Client: The target is a BZIP transcription factor from Acinetobacter: MHLKNILIGLLFVGLVGCGNPSITQEDYDNMVSEKDQQIADLEDQVTKLQEHISNLEAKTEEVNNQFQRFENENWRDVVPDADNAVEELNTEVENNPDVSY

The starting minibinder is: SLLKRRVRLFLKGVKLFAKALDAVAKGENVDDLVFTEEEVKGVPDEIIDLVLKRAKEVAKSPDKEGNKIAKGAFEEIFIIAMNQNN

Computed backbone of the complex, before any changes:
């Protein structure tokens, strides 16, 4: 939500600042439509990045949970679970969301 | 990015150490451990040497001391990985 509000604010600032007295109603409407489309594209990119970040956070938290077990558990019991958690995090690190567009 | 490469290196180092510790848990000799080319691809010798050294120390240690050594080794792998350049 906060990021969407920031993007809307940036668009508003841009529209206010680019007026030309001779611009037609149609030219203005086209400029707004182009900005709306740019916002939609940016929102999609943000959503994909947020999903990737959320997955990274979950997998990182699981790795941390396993490493904390070394304090009170035998390393022989922890290592297989830590190895699995690291493998899942590595898989997500290698998952490249399509956000370059 | 540099950070992403450092994180990948850290994760590879952890996987190598986990394999070495699994060998110790099975009673295998760390000197007989073989890493594949894929497992060590891009991994500095410093991390490989550290992994093997710390796994040998764990193998000689009571479980409580082994836990401390293993935790410390993961931290050392992190430090080495985050200091990598280029």
């Amino acid at each position: 939500m906060h990021l969407k509000n920031i993007l809307i604010g940036l668009l508003f600032v841009g529209l206010v600042g680019c007026g030309n007295p001779s611009i037609t109603q149609e030219d203005y409407d086209n400029m707004v439509s182009e900005k709306d489309q740019q916002i939609a594209d940016l929102e999609d990119q943000v959503t994909k990045l947020q999903e990737h970040i959320s997955n990274l956070e979950a997998k990182t938290e699981e790795v941390n949970n396993q490493f904390q077990r070394f304090e009170n558990e035998n390393w022989r019991d922890v290592v297989p679970d830590a190895d699995n958690a690291v493998e899942e995090l590595n898989t997500e690190v290698e998952n490249n969301p399509d956000v370059s567009y | 990015s540099l950070l992403k490469r450092r994180v990948r290196l850290f994760l590879k180092g952890v996987k190598l150490f986990a394999k070495a510790l699994d060998a110790v848990a099975k009673g295998e000799n760390v000197d007989d451990l073989v890493f594949t080319e894929e497992e060590v691809k891009g991994v500095p010798d410093e991390i490989i040497d550290l992994v093997l050294k710390r796994a040998k120390e764990v193998a000689k240690s009571p479980d409580k001391e082994g836990n401390k050594i293993a935790k410390g080794a993961f931290e050392e792998i992190f430090i080495i990985a985050m200091n990598q350049n280029n």

Consultant: Every structure and binding outcome here is a computed prediction, with no assay behind it.

Client: The first step is R8L/L21E. In the binder's first helix, Arg8 forms a salt bridge with target Glu94, and Leu21 rests on target Trp75 and Val79. I claim the variant and its parent, the starting design, bind about equally. True or false?

Consultant: False; predicted binding is worse, with no reliable pose, so the parent stays. Losing a charge pair and putting a carboxylate against a nonpolar patch could both hurt.

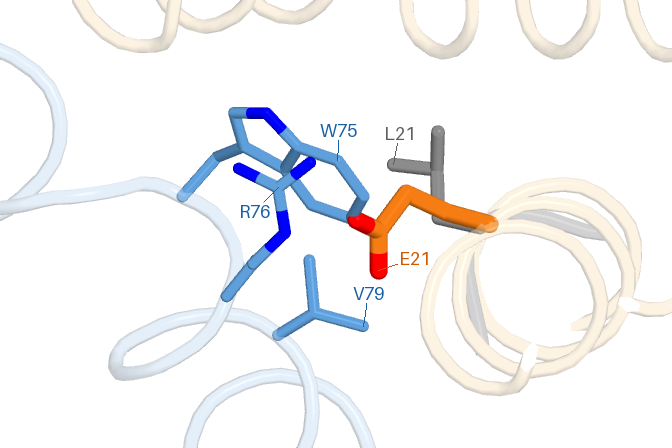
L21E, laid onto the parent's pose near target Trp75, Arg76 and Val79, with the old side chain gray, the new one orange and target residues blue. Dashes in these pictures mark polar contacts in a single prediction; the text counts only contacts that most of the models share.

Client: Should I order K4H/G66L? Binder Lys4 hydrogen-bonds to target Asn96, and Gly66, in the third helix, grazes target Trp75.

Consultant: No, predicted binding drops sharply, and the pose is uncertain. Histidine may be too short to reach Asn96, or leucine may crowd Trp75.

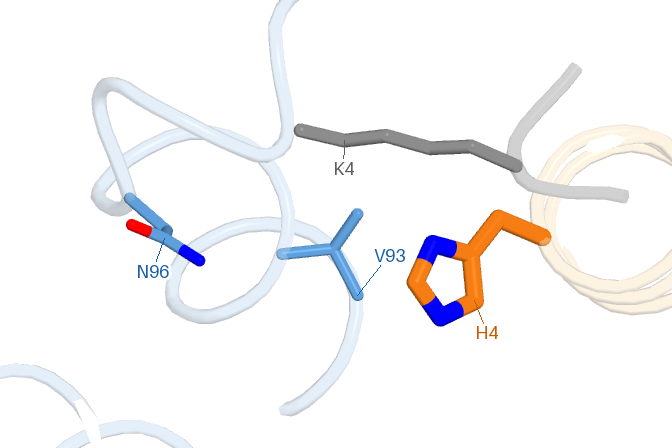
K4H beside target Val93 and Asn96.

Client: Would swapping the parent for G72T/F74L improve our hit? Binder Gly72 has no lasting target contact, while Phe74 lies against target Phe67 and Phe70.

Consultant: No, it's predicted to be a lateral change, so neither mutation is kept. Thr72 stays off the target and Leu74 meets both rings, suggesting that this hydrophobic contact doesn't require an aromatic side chain.

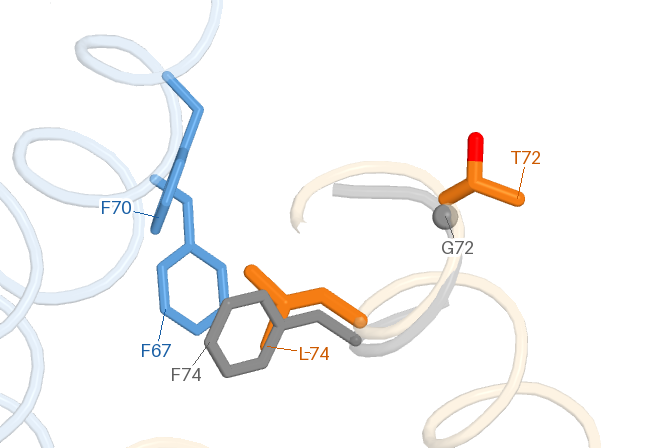
G72T/F74L, with target Phe67 and Phe70.

Client: A18W/L21I: keep or toss? Binder Ala18 sits against target Asp83, and Leu21 covers target Trp75 and Val79.

Consultant: Toss; modelled binding worsens, and no dependable pose emerges. Tryptophan may be too bulky there, or isoleucine's branch near the backbone may spoil the fit that leucine has.

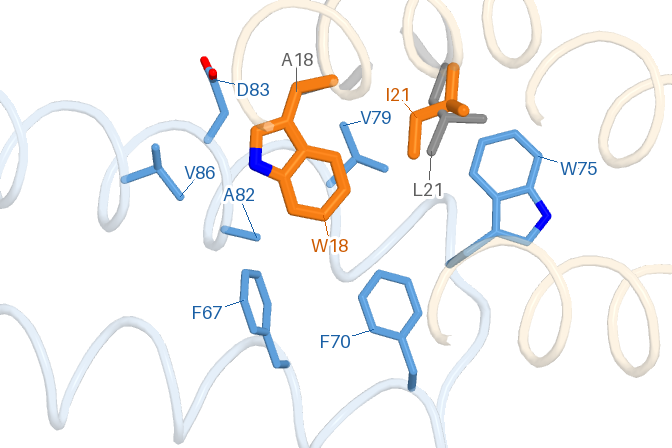
A18W/L21I among target residues including Trp75, Val79 and Asp83.

Client: Rank N67D/A70L against the parent. Binder Asn67 hydrogen-bonds to the backbone of target Glu73 and Trp75 and leans on Asn74 and Trp75. Binder Ala70 just brushes target Phe70.

Consultant: The parent is predicted to bind far more strongly, and the variant can't be placed reliably. Aspartate lacks asparagine's hydrogen-bond donor and brings a charge near Glu73, though the leucine may share the blame.

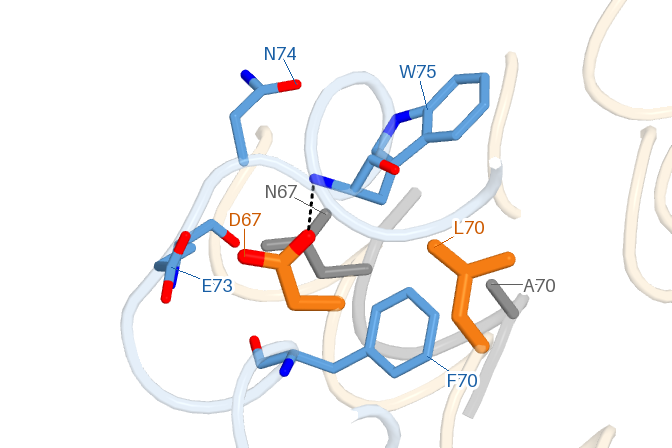
N67D/A70L by target Phe70, Glu73, Asn74 and Trp75.

Client: Binder Asp22 makes no consistent target contact, and Lys71 forms a salt bridge with target Glu71. True or false: D22A/K71L would favor binding.

Consultant: False; predicted binding is about the same, and the parent stands. Ala22 stays clear, while Leu71 skims target Phe67 and Phe70. Binder Lys4 gains contact with target Val93, and binder Asn67 bonds to target Phe70's backbone. The salt bridge seems dispensable, or these gains offset it.

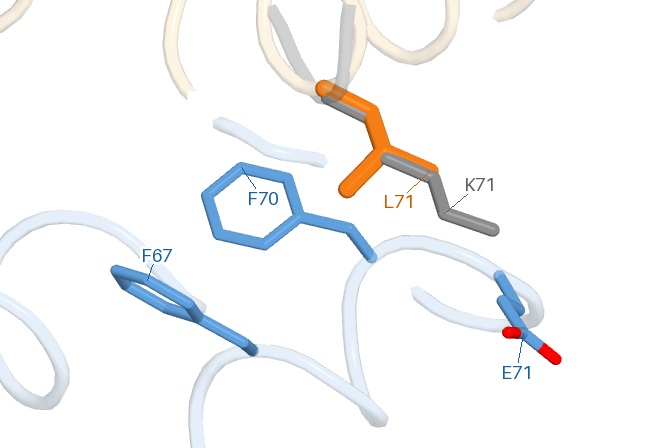
K71L near target Phe67, Phe70 and Glu71.

Client: Now A70L alone, replacing the binder alanine that brushes target Phe70. My claim is that it binds about as well as the parent.

Consultant: False; it's predicted to bind worse, with no trustworthy pose. Leucine's shape may fit poorly here. The drop is smaller than with N67D/A70L, which suggests N67D does harm of its own.

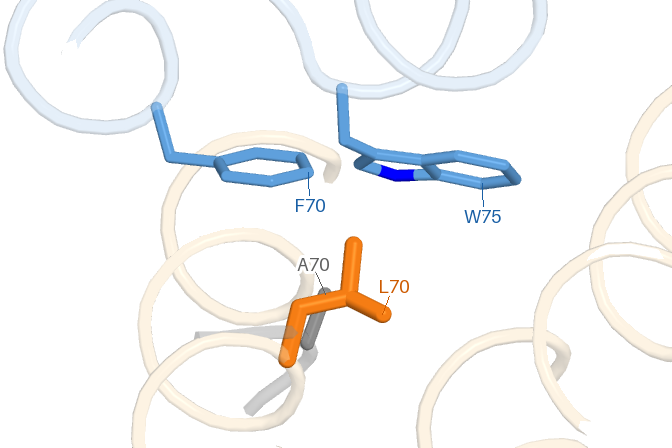
A70L beside target Phe70 and Trp75.

Client: I'm considering ordering D63N/G66Y. Binder Asp63 touches and hydrogen-bonds to target Asn74 and pairs with target Arg76, while Gly66 grazes Trp75. Better or worse?

Consultant: Far worse in the prediction, without a settled pose. Asparagine gives up the charge pair. Both large replacements for Gly66 also accompany steep drops, hinting at little room by Trp75, though neither is tested alone.

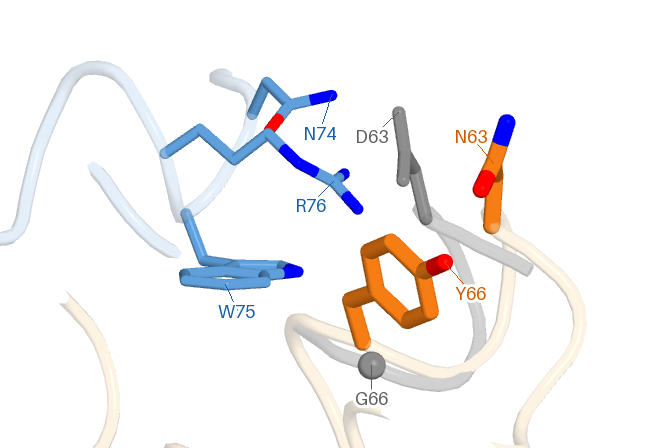
D63N/G66Y laid onto the parent's pose, with target Asn74, Trp75 and Arg76.

Client: Would R8N/N67L improve our hit? It replaces the binder arginine paired with target Glu94 and the asparagine bonded to the backbone of target Glu73 and Trp75.

Consultant: No, it's a major predicted setback, and the pose is unresolved. Asn8 can't form a salt bridge, and Leu67's side chain can't hydrogen-bond. Either loss could matter.

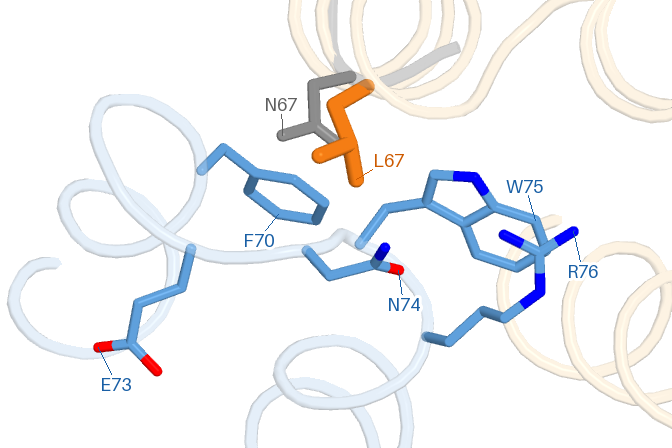
N67L laid onto the parent's pose, by target Phe70 and Glu73 through Arg76.

Client: V58L/D63K: keep or toss? Val58, in the binder's second helix, touches target Trp75, and Asp63 engages target Asn74 and Arg76.

Consultant: Either; predicted binding hardly moves, so the parent remains. Leu58 still meets Trp75, but Lys63 has no stable partner. The binder's first helix gains contacts with target Asn90 and Val93 and loses some with Asp83, Val86 and Leu89. Asp63 looks replaceable, which points toward G66Y in the earlier pair.

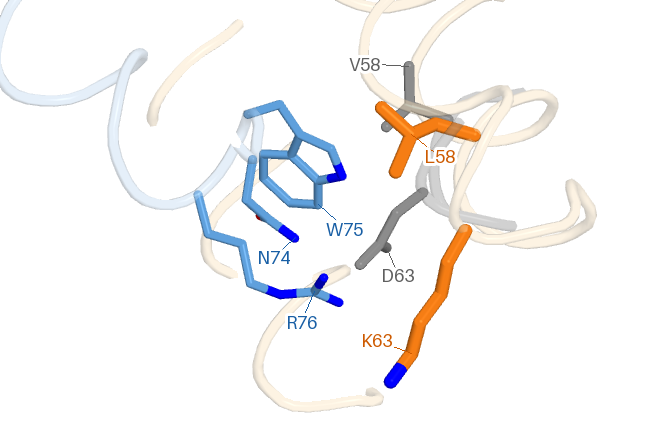
V58L/D63K with target Asn74, Trp75 and Arg76.

Client: Binder Ala25 lies against target Trp75. Which binds more strongly, A25L or the parent?

Consultant: The parent, by a wide predicted margin. The variant has no convincing pose, probably because leucine overfills a space that suits a methyl group.

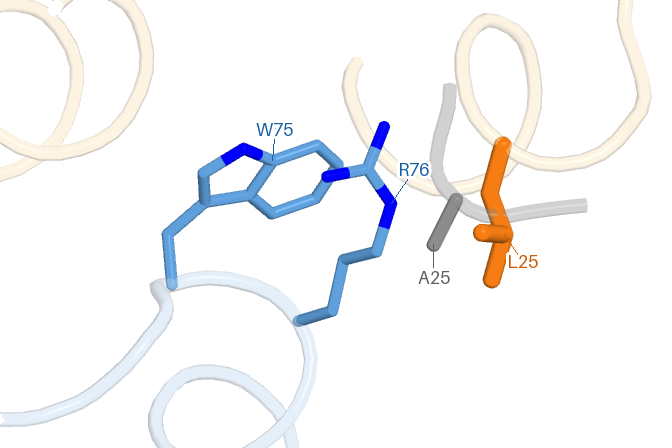
A25L beside target Trp75 and Arg76.

Client: Binder Val24 also touches target Trp75, and Ala70 brushes target Phe70. True or false: V24L/A70H would favor binding.

Consultant: False; it's predicted to disfavor binding strongly, leaving the pose in doubt. Leucine may crowd Trp75, or histidine's polar ring may suit the nonpolar surroundings poorly.

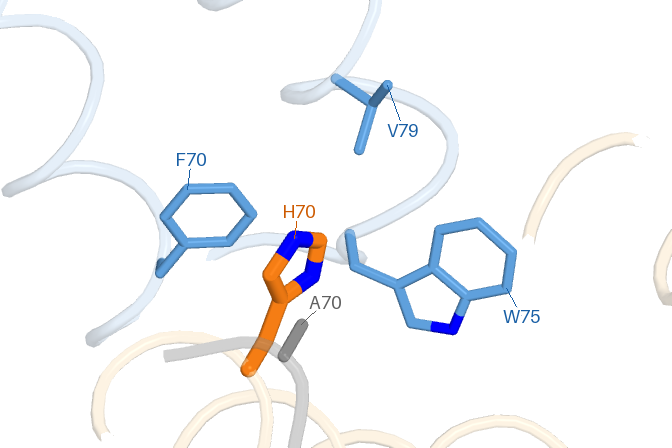
A70H near target Phe70, Trp75 and Val79.

Client: V24A/F74L trims binder Val24, on target Trp75, and binder Phe74, on target Phe67 and Phe70. I claim it matches the parent.

Consultant: False; computed binding is far worse, with no firm pose. Since F74L is tolerated alongside G72T, suspicion falls on V24A, which may leave a gap against Trp75.

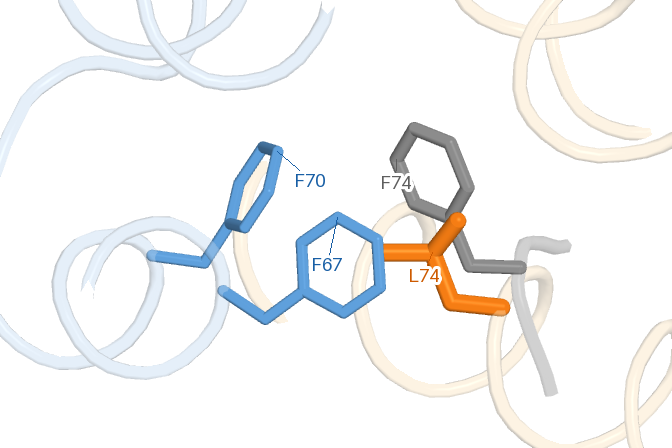
F74L with target Phe67 and Phe70.

Client: Is A25S/F74A worth ordering? Binder Ala25 contacts target Trp75, and Phe74 contacts the two target phenylalanines.

Consultant: No, expected binding falls steeply, and the placement is unreliable. Serine puts a hydroxyl at a nonpolar contact, while alanine probably can't reach the phenylalanines. Their shares can't be separated.

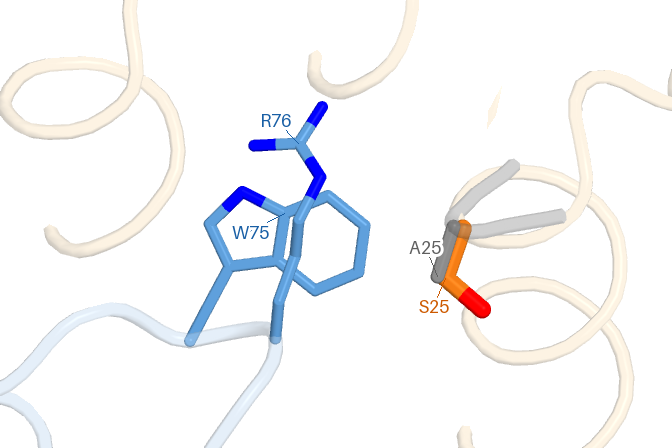
A25S next to target Trp75 and Arg76.

Client: Would switching to V14F/N67Y improve our hit? Binder Val14 touches target Phe67 and Val86, and binder Asn67 holds the backbone of target Glu73 and Trp75.

Consultant: No, the prediction is a large setback with no clear pose. Both rings may be too big, and tyrosine is unlikely to reproduce the amide's bonds. Every Asn67 replacement fares badly, though always with a second mutation.

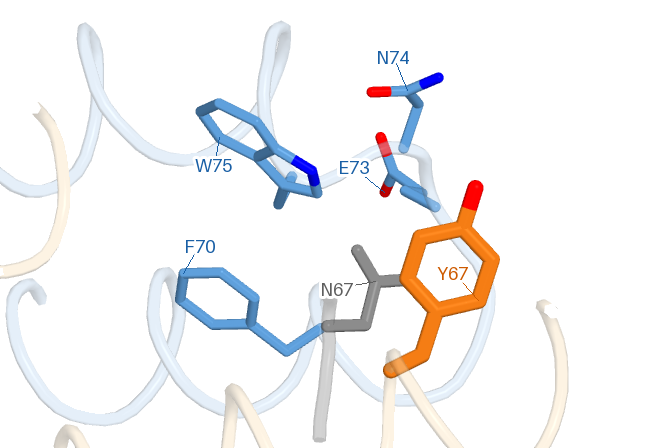
N67Y by target Phe70, Glu73, Asn74 and Trp75.

Client: K15R/F74L: keep or toss? Binder Lys15 forms salt bridges with target Asp83 and Glu87 and lies on Asp83 and Val86. Binder Phe74 meets target Phe67 and Phe70.

Consultant: Keep; predicted binding improves, making this the new parent. Arg15 retains both bridges and lies along Val86 and Glu87, while Leu74 meets both rings. Binder Lys4 adds contact with target Val93, and binder Asn67 bonds to target Phe70's backbone. Arginine's broad charged group may span the two acids better, although K15R is never tested alone.

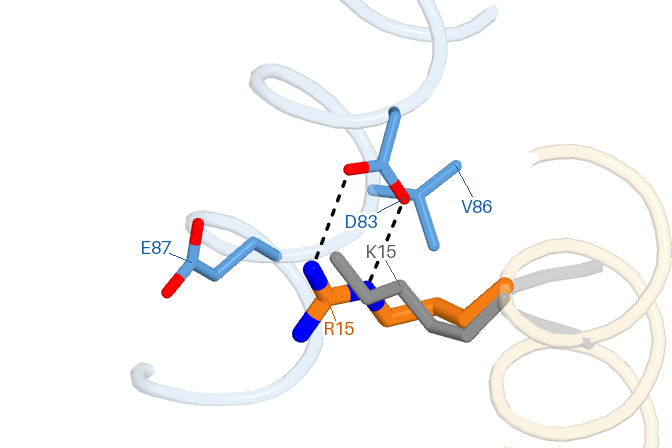
K15R with target Asp83, Val86 and Glu87.

Client: Rank V24I against this parent. Binder Val24 rests on target Trp75.

Consultant: The parent is predicted to bind far more strongly and stays. Ile24 still touches Trp75, but binder Asn67 loses its bond to target Phe70's backbone. The contacts hardly explain so large a drop. With leucine and alanine also appearing in much poorer variants, the site may need valine's exact size.

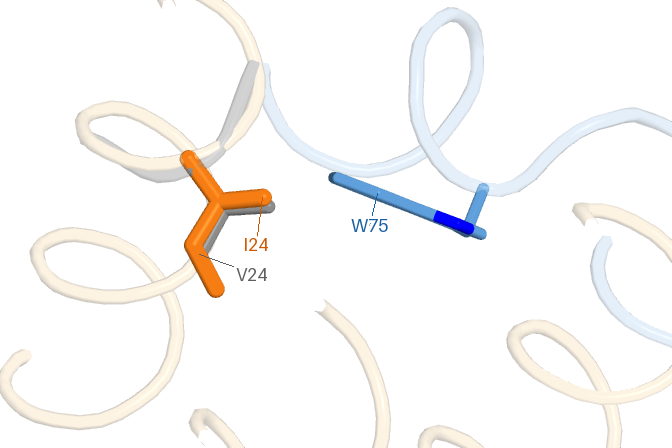
V24I beside target Trp75.

Client: Binder Ala18 sits against target Asp83. True or false: A18T would favor binding.

Consultant: True, in the prediction, and it joins the parent. Thr18 keeps that contact, hydrogen-bonds to Asp83 and reaches target Val79. Its hydroxyl and methyl probably serve the acidic and nonpolar neighbors respectively, without tryptophan's bulk.

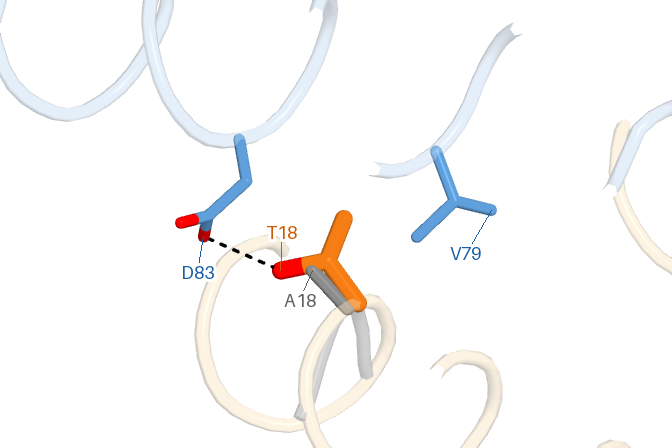
A18T with target Val79 and Asp83.

Client: In this parent, binder Ala70 rests on target Phe70, and binder Lys71 touches and charge-pairs with target Glu71. I claim A70I/K71L binds about equally.

Consultant: False; it's predicted to bind better, and both mutations are kept. Ile70 contacts target Phe70 and Trp75, and Leu71 lies on target Phe70 and Glu71. The salt bridge goes, as does binder Asn67's contact with target Asn74. Greater nonpolar coverage may outweigh those losses. Isoleucine's shape may fit where leucine's doesn't, but the parent differs and neither mutation is isolated.

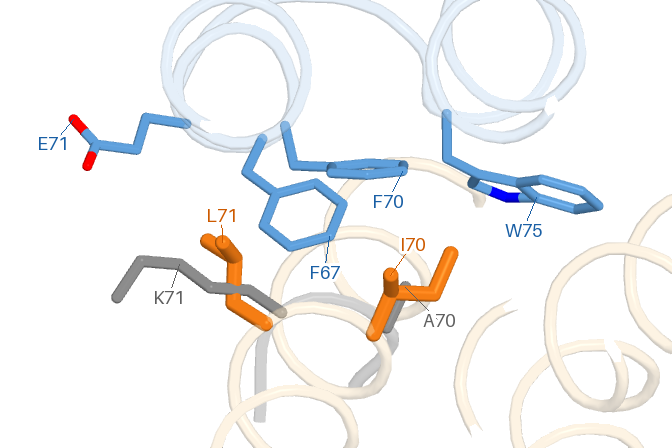
A70I/K71L among target Phe67, Phe70, Glu71 and Trp75.

Client: Which design comes out best overall?

Consultant: K15R/A18T/A70I/K71L/F74L, which has a confidently modelled interface and is predicted to bind far better than the start: SLLKRRVRLFLKGVRLFTKALDAVAKGENVDDLVFTEEEVKGVPDEIIDLVLKRAKEVAKSPDKEGNKIILGALEEIFIIAMNQNN

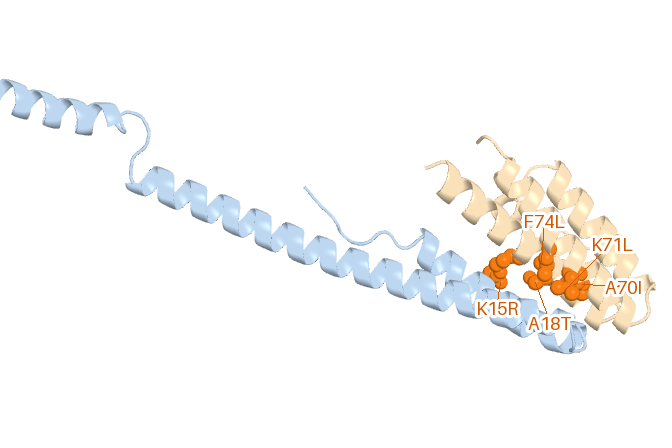
The final complex, with the target pale blue, the binder pale orange and side chains that differ from the start as orange spheres.

Client: So what does this target want from a binder?

Consultant: The predictions favor closely fitted nonpolar side chains around target Trp75: binder Leu21, Val24, Ala25 and Ile70, with valine or leucine at 58. Target Phe67 and Phe70 take hydrophobic cover from binder Phe10, Val14, Ile70, Leu71 and Leu74, and binder Leu11 covers target Val86 and Leu89.

They also favor matched polar partners: binder Arg15 for target Asp83 and Glu87, a small hydroxyl-bearing Thr18 for Asp83, and Asn67's amide for the target backbone at Phe70, Glu73 and Trp75. Binder Arg8 and Lys4, facing target Glu94 and Asn96, seem worth retaining, while the charges at binder 63 and 71 look negotiable.

Avoid resizing binder Val24, enlarging Ala25 or Gly66, putting leucine at 70, placing big rings at 14 or 18, adding polarity at 21 or 25, and replacing Asn67. Only V24I, A25L and A70L support those warnings singly; the rest are inferred from paired mutations.